Mutations in an antibody Fv modelled against a YhcH/YjgK/YiaL family protein

The target was a YhcH/YjgK/YiaL family protein from Fulvivirgaceae, possibly a single domain of it. The site comprised a helix and nearby loops. All structures and binding outcomes described here were computed rather than measured.

Target sequence: MITGNLRDIDYYRSVIPYTAEISAFVQRNELPAVGEWLQISDSLRVIRLQDYNRTSDLLETHRKNYDLHVTLKGVDVMRSCQGFDRTTQTMNYDADKDYALYAGVPDAVTKLHANEFAFILPHEPHRNEFGEEGTEKLVFKILV

Starting Fv: VH: QVQLQESGAEVMKPGASVKISCKATGYFFTVVLFEWMKQRPGGGLEYIGEILTNGGYSYYNEKFKGKATFTADTSSNTAYMQLSSLTSEDSAVYYCARKQRDNEYWGQGTTLTVSS VL: DIELTQSPATLSVTPGDSVSLSCRASQSVSNYLHWYQQKSHEPPRLLIKYASTLQSGIPSRFSGSGSGTDFTLSINSVETEDFGMYFCGQRSQPLVTFGGGTKLEIK

Predicted structure:
Amino acid sequence: MITGNLRDIDYYRSVIPYTAEISAFVQRNELPAVGEWLQISDSLRVIRLQDYNRTSDLLETHRKNYDLHVTLKGVDVMRSCQGFDRTTQTMNYDADKDYALYAGVPDAVTKLHANEFAFILPHEPHRNEFGEEGTEKLVFKILV
Amino acid sequence: QVQLQESGAEVMKPGASVKISCKATGYFFTVVLFEWMKQRPGGGLEYIGEILTNGGYSYYNEKFKGKATFTADTSSNTAYMQLSSLTSEDSAVYYCARKQRDNEYWGQGTTLTVSS
Amino acid sequence: DIELTQSPATLSVTPGDSVSLSCRASQSVSNYLHWYQQKSHEPPRLLIKYASTLQSGIPSRFSGSGSGTDFTLSINSVETEDFGMYFCGQRSQPLVTFGGGTKLEIK
């Protein structure tokens, strides 16, 4: 998981795919409605989330997409595990929804304030923990 | 506070080229998205396009391809628009603009007069 | 290109009157329709964003309504400082387009 400030996101262009398009999108600030997907390009889509508290202790991974989480306001709290040898897969990969679930104790808590981001690799175990009161974020899905 | 300062008014002959600048201060982003607009006499507004100052992204209104060329200087947060092969149709006020969060910021405008 | 048609082209009113300005899009722009005010020798100023959201610092006598293709800017009890040009602009696509404007002038 790579975290940083949206102010400097263009410095990550060698690591985060489509950084220029993402930077232009957030600066343009023509956001989708909460809960609606917007297709930006063939390889890039975004959803705007509010009230996204996690109700499960399981960690998830993806295979088809990188995730880029961008906090718009409030504080987004995430948990992750860097040691996948410390997790156990608990369901088969769901190709339609692009996820698999893992049991394990998260190694890290990440707090993302307004204008901060987290870039998440496809096989990286993670979960949303909760958004603090009034928290809103974007989640970009970036095809591998 | 975000401020956009454009270069001064220009009087040009047909067939010449001109370069208009827009300098920004008070930004949040280190690489800035600038927008460019044309306003003809009589009030009509036209969107010319946009540029990200590191050169990683640009978009042009097809009507202005070949007419307008965007460049930028990331170190000074300055965007440039060059207009080529000027005609009387290019006489207008040219604005740069950008958004930051929920606010829009516009430059003061650059008046271009092309006269034969 | 999405064409925006504003009407009327000119609106002559007495201070204290209430008025409505129309903007019609050639295809749906959802709520990505914004309203601007422009006074002589000044750049445009954002009044209403997303069809109906009042921009911070804009007087509450301004309001916006509509979605899709038909939009209205309303001014309740026009004040002398409100005279000038009003534009709608759409941002539903990468190509931004503007209406031709409505001139609000004193009767």

Numbering is sequential along each chain; antibody residues carry VH or VL, and unprefixed residues are the target's. The site ran from N5–R13 through the helical A20–R28 to the N29–P32 loop, with N115 nearby.

The first candidate combined VH F29→G in CDR-H1 with VH L52→G in CDR-H2. The phenylalanine had rested against L6, R7, V26 and Q27, and the leucine against A20. It ranked far worse than the starting design and could not be placed reliably. Removing both side chains probably cost too much nonpolar contact.

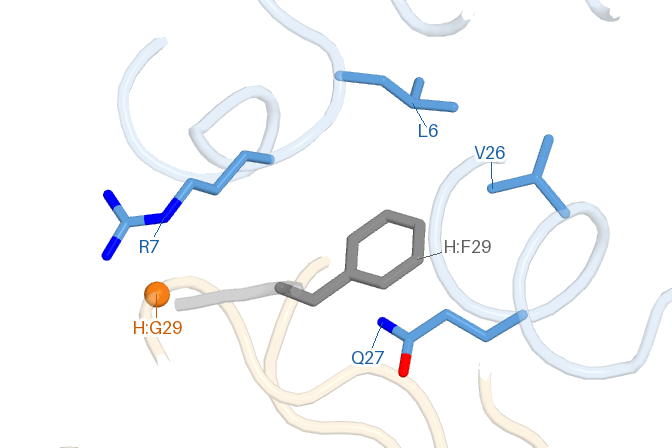
VH F29→G overlaid on the earlier pose near L6, R7, V26 and Q27, with the old side chain gray, the new residue orange and target residues blue. Only one of the repeated predictions is pictured each time, with dashes for its possible hydrogen bonds; a bond that most other predictions lack is treated as absent in the text.

VH F28→A was paired with VH L52→V. VH F28 had lain against L6, R7 and N115, its backbone hydrogen-bonded to R7, while VH L52 covered A20. The model rated this candidate less likely to bind and gave no dependable pose. Either shorter side chain may have left a gap.

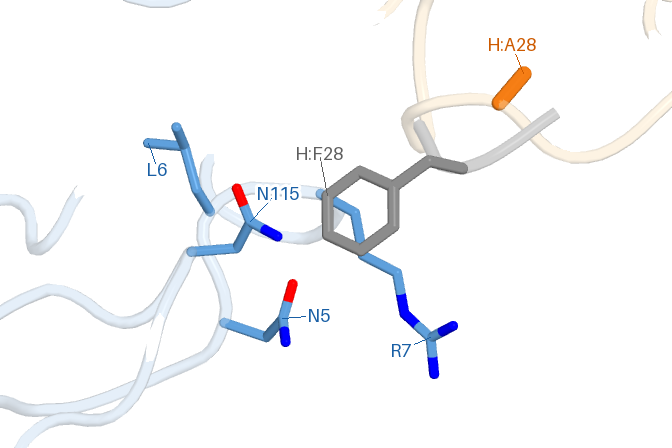
VH F28→A beside N5, L6, R7 and N115.

VH F29→Y added a hydroxyl to the ring facing L6, R7, V26 and Q27, and VH G56→D replaced a glycine that only grazed A20. The modelled interface improved, making this the best design so far. The tyrosine touched just L6 and Q27, and the aspartate lay near the similarly charged D10. These contacts did not explain the gain, and neither mutation could be credited alone.

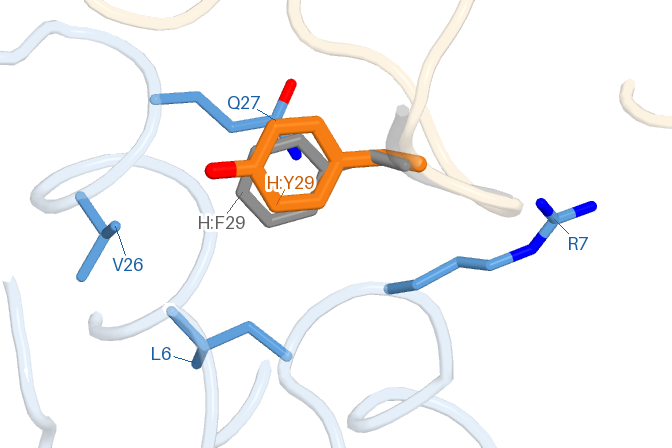
VH F29→Y with L6, R7, V26 and Q27.

VH V32→L enlarged a CDR-H1 residue that scarcely reached Q27. It was expected to enhance affinity and was carried forward. The leucine was equally peripheral, but VH R98 regained a hydrogen bond to Q27 seen in the starting design. The benefit may have been indirect, through packing within the antibody.

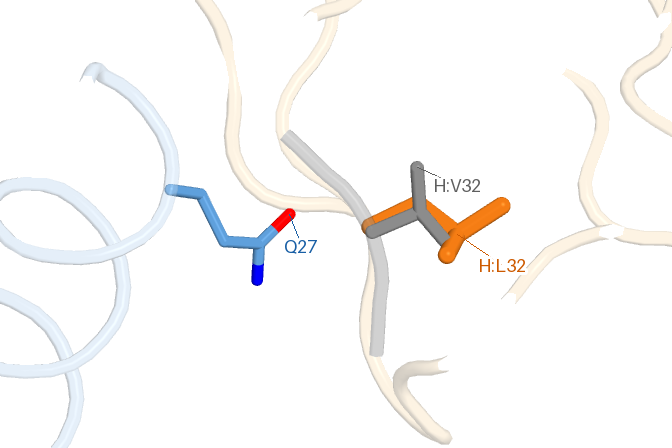
VH V32→L next to Q27.

VH Y29→R put a positive charge in place of the ring lying on L6 and Q27. The modelled interaction became much weaker, no trustworthy pose emerged, and tyrosine stayed. A flexible, charged side chain probably suited this partly nonpolar patch less well than a ring.

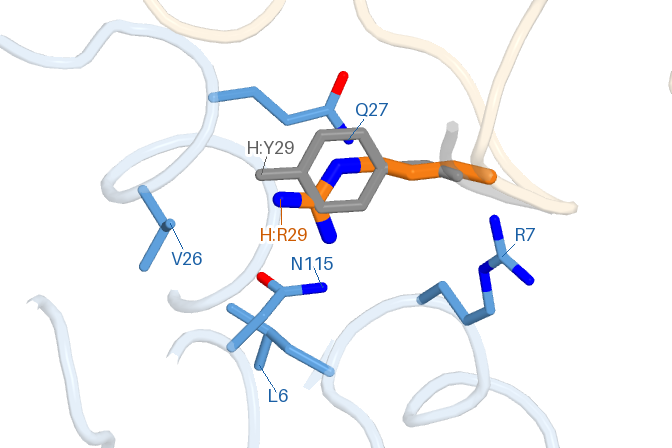
VH Y29→R among L6, R7, V26, Q27 and N115.

VH L33→Q altered the CDR-H1 residue that covered A24, Q27 and R28 and bonded to Q27 through its backbone. By the model, this candidate was far less likely to bind, and it was discarded. Its pose was uncertain, but a polar amide plausibly matched the methyl of A24 and the neighbouring aliphatic stems poorly.

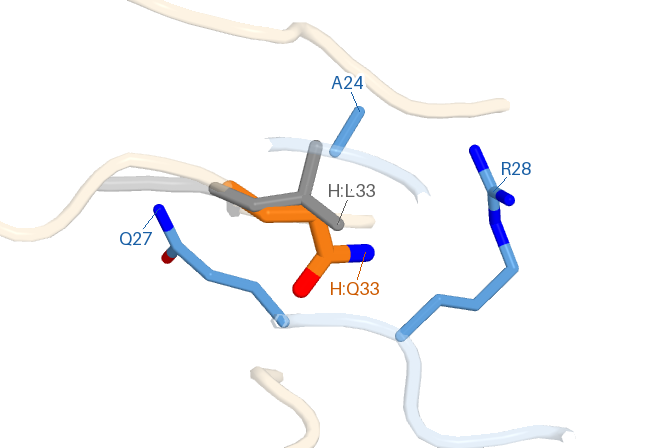
VH L33→Q overlaid on the earlier pose at A24, Q27 and R28.

Another candidate carried VH L52→Y, at the contact with A20, and VH D56→R, which reversed the charge near D10. It ranked far below the best design so far, without a reliable placement. Although arginine might have complemented D10, either bulky side chain could have crowded the helix.

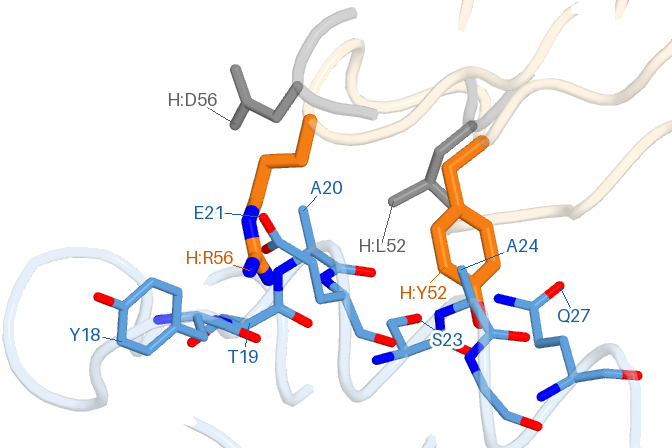
VH L52→Y and VH D56→R overlaid on the earlier pose near A20, E21, S23 and A24.

VH E50→Y replaced the CDR-H2 glutamate that formed a salt bridge with R28. The modelled interface deteriorated sharply, so glutamate was kept. The ring leaned on A24 and R28, and R28 paired with VH E35 instead while coming close to the positive VL R91. Hydrogen bonds from VH Y57 to R28 and VH N54 to D10 disappeared. The substitute salt bridge apparently could not compensate for this rearrangement.

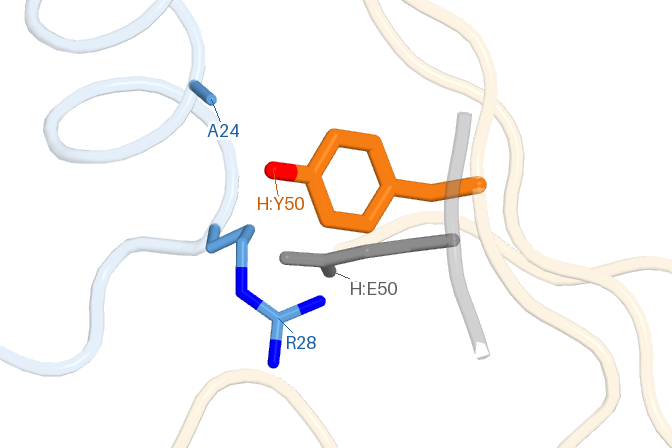
VH E50→Y against A24 and R28.

VH T30→G was combined with VL Y32→N in CDR-L1. The threonine had held R7 through packing and hydrogen bonds, and the tyrosine had rested on L31 and bonded to its backbone. The pair was expected to reduce affinity greatly and was dropped. Glycine kept only the bond between backbones, while asparagine bonded to E30, which lost VL H34 as a partner and gained VL Y50. Lost packing at either end of the site may have been responsible.

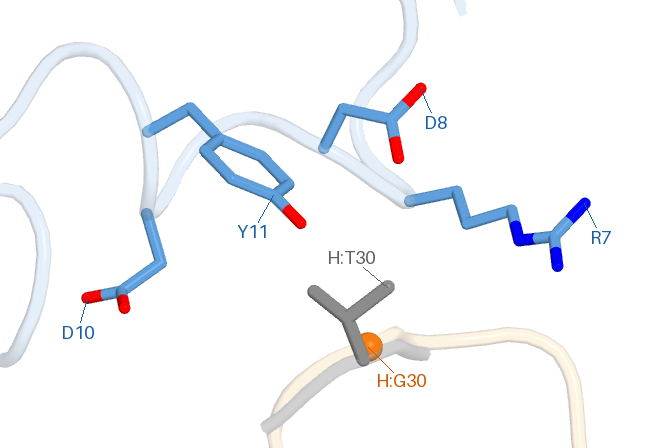
VH T30→G near R7, D8, D10 and Y11.

The next candidate carried VL Y50→S in CDR-L2 and VL P94→R in CDR-L3. The tyrosine had hydrogen-bonded to the N29 backbone, whereas the proline had no lasting contact. The modelled interaction grew stronger, and both mutations entered the best design so far. Serine made no consistent contact, but framework residue VL K49 took over the N29 backbone bond. The arginine lay against R28 despite their like charges, VH K99 also packed against R28, and VL Y32 met E30. Closer packing around this loop may have outweighed the repulsion, though the mutations were not tested separately.

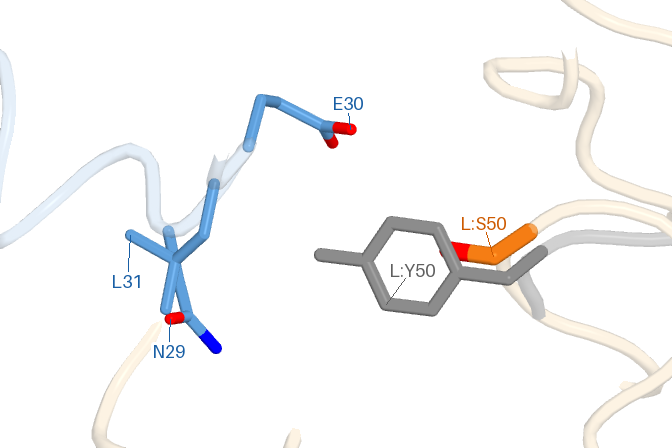
VL Y50→S facing N29, E30 and L31.

VH L33→T and VH L52→Y changed the leucines covering A24, Q27 and R28 and, further along the helix, A20. This candidate ranked far worse, yielded no credible pose and was set aside. Threonine may have been too short and polar, or tyrosine too large.

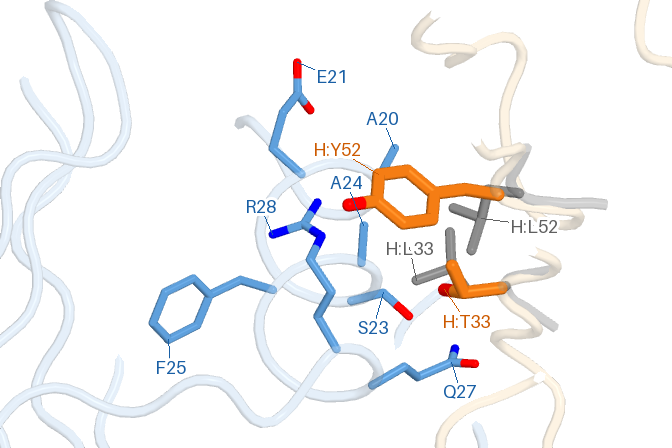
VH L33→T and VH L52→Y overlaid on the earlier pose along A20, A24, Q27 and R28.

VH Y29→F, at the contact with L6 and Q27, accompanied VH L33→Q, at the contact with A24, Q27 and R28. The model judged the result less likely to bind, and neither mutation was retained. Phenylalanine recovered R7 and V26, but glutamine touched only Q27, and the bonds from VH N54 to D10 and VH Y57 to R28 were lost. Given its earlier result alone, glutamine was the likelier cause.

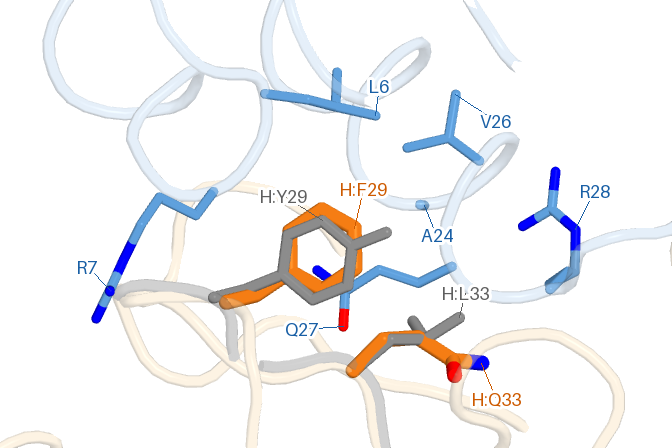
VH Y29→F and VH L33→Q with L6, R7, A24, V26, Q27 and R28.

VH L33→I and VH L52→M kept nonpolar side chains at the two positions spanning A20, A24, Q27 and R28. The modelled interface deteriorated greatly, and both leucines remained. Isoleucine no longer reached R28, methionine extended to A24, and VH N54 lost its bond to D10. Shape therefore seemed to matter as well as hydrophobicity.

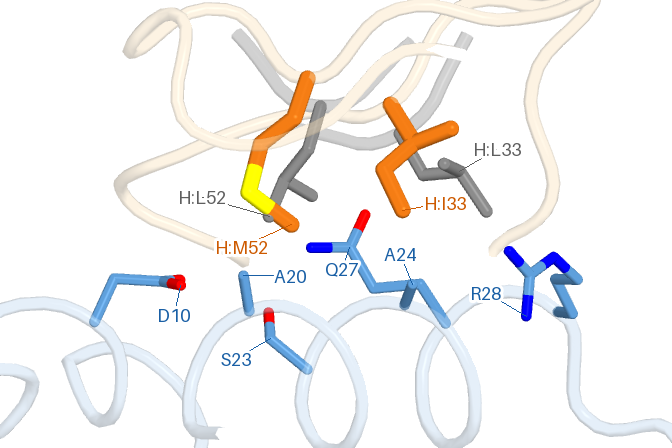
VH L33→I and VH L52→M near D10, A20, A24, Q27 and R28.

VH V31→N was joined by VH K99→R in CDR-H3. The valine had touched D10 and bonded to Q27 through its backbone; the lysine had packed on R28, bonded to its backbone and formed a salt bridge with E30. Predicted affinity was essentially unchanged, and the pair was not adopted. Both replacements preserved those contacts, which probably explained the tolerance. Elsewhere, VH T30 replaced VH N54 in bonding to D10, and VH L33 lost touch with R28.

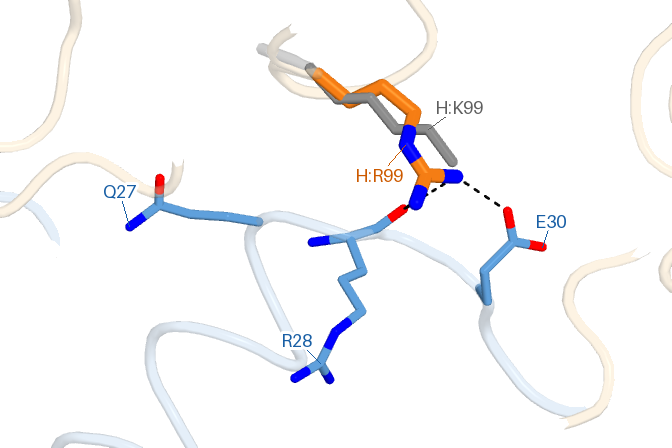
VH K99→R beside Q27, R28 and E30.

VH Y29→R was revisited with the two VL mutations present, again replacing the ring on L6 and Q27. It ranked worse, and tyrosine was retained. This time arginine formed a salt bridge with D10, bonded to S23 and the L6 backbone, and touched R7 and Q27. However, VH F28 lost its packing on R7 and N115, and VH T30 its bond between backbones with R7. The new polar contacts appeared to come at the expense of the surrounding CDR-H1 fit.

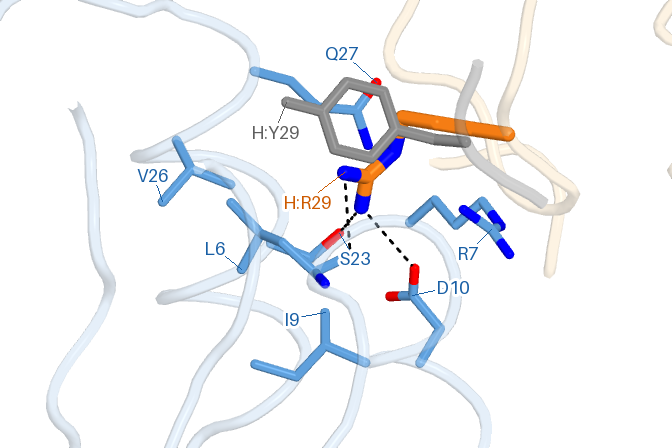
VH Y29→R with L6, R7, D10, S23 and Q27.

The best design overall carried VH F29→Y, VH V32→L, VH G56→D, VL Y50→S and VL P94→R. It ranked far better than the starting design, and its interface was predicted with confidence.

Final Fv: VH: QVQLQESGAEVMKPGASVKISCKATGYFYTVLLFEWMKQRPGGGLEYIGEILTNGDYSYYNEKFKGKATFTADTSSNTAYMQLSSLTSEDSAVYYCARKQRDNEYWGQGTTLTVSS VL: DIELTQSPATLSVTPGDSVSLSCRASQSVSNYLHWYQQKSHEPPRLLIKSASTLQSGIPSRFSGSGSGTDFTLSINSVETEDFGMYFCGQRSQRLVTFGGGTKLEIK

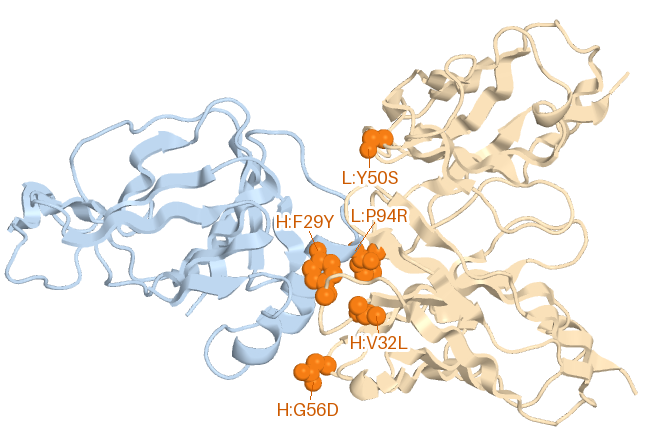
The final complex, with the target pale blue, the Fv pale orange and side chains differing from the start as orange spheres.

The predictions favored a CDR-H1 fitted closely to L6, R7 and Q27, with aromatic rings at VH 28 and 29 and threonine at VH 30. On the helix, they favored leucine at VH 33 and VH 52 and glutamate at VH 50 opposite R28. E30 was met by a positive side chain at VH 99, lysine or arginine, together with VL R91 and VL H34, while VL Y32 covered L31. The evidence for VH 28, VH 30, VH 52, VH 99 and VL 32 came only from paired mutations. Modelled gains came with VH L32 alone, VH Y29 with VH D56, and VL S50 with VL R94. The predictions argued against shrinking the main packing residues, placing arginine at VH 29, making VH 33 polar or trading VH E50 for tyrosine.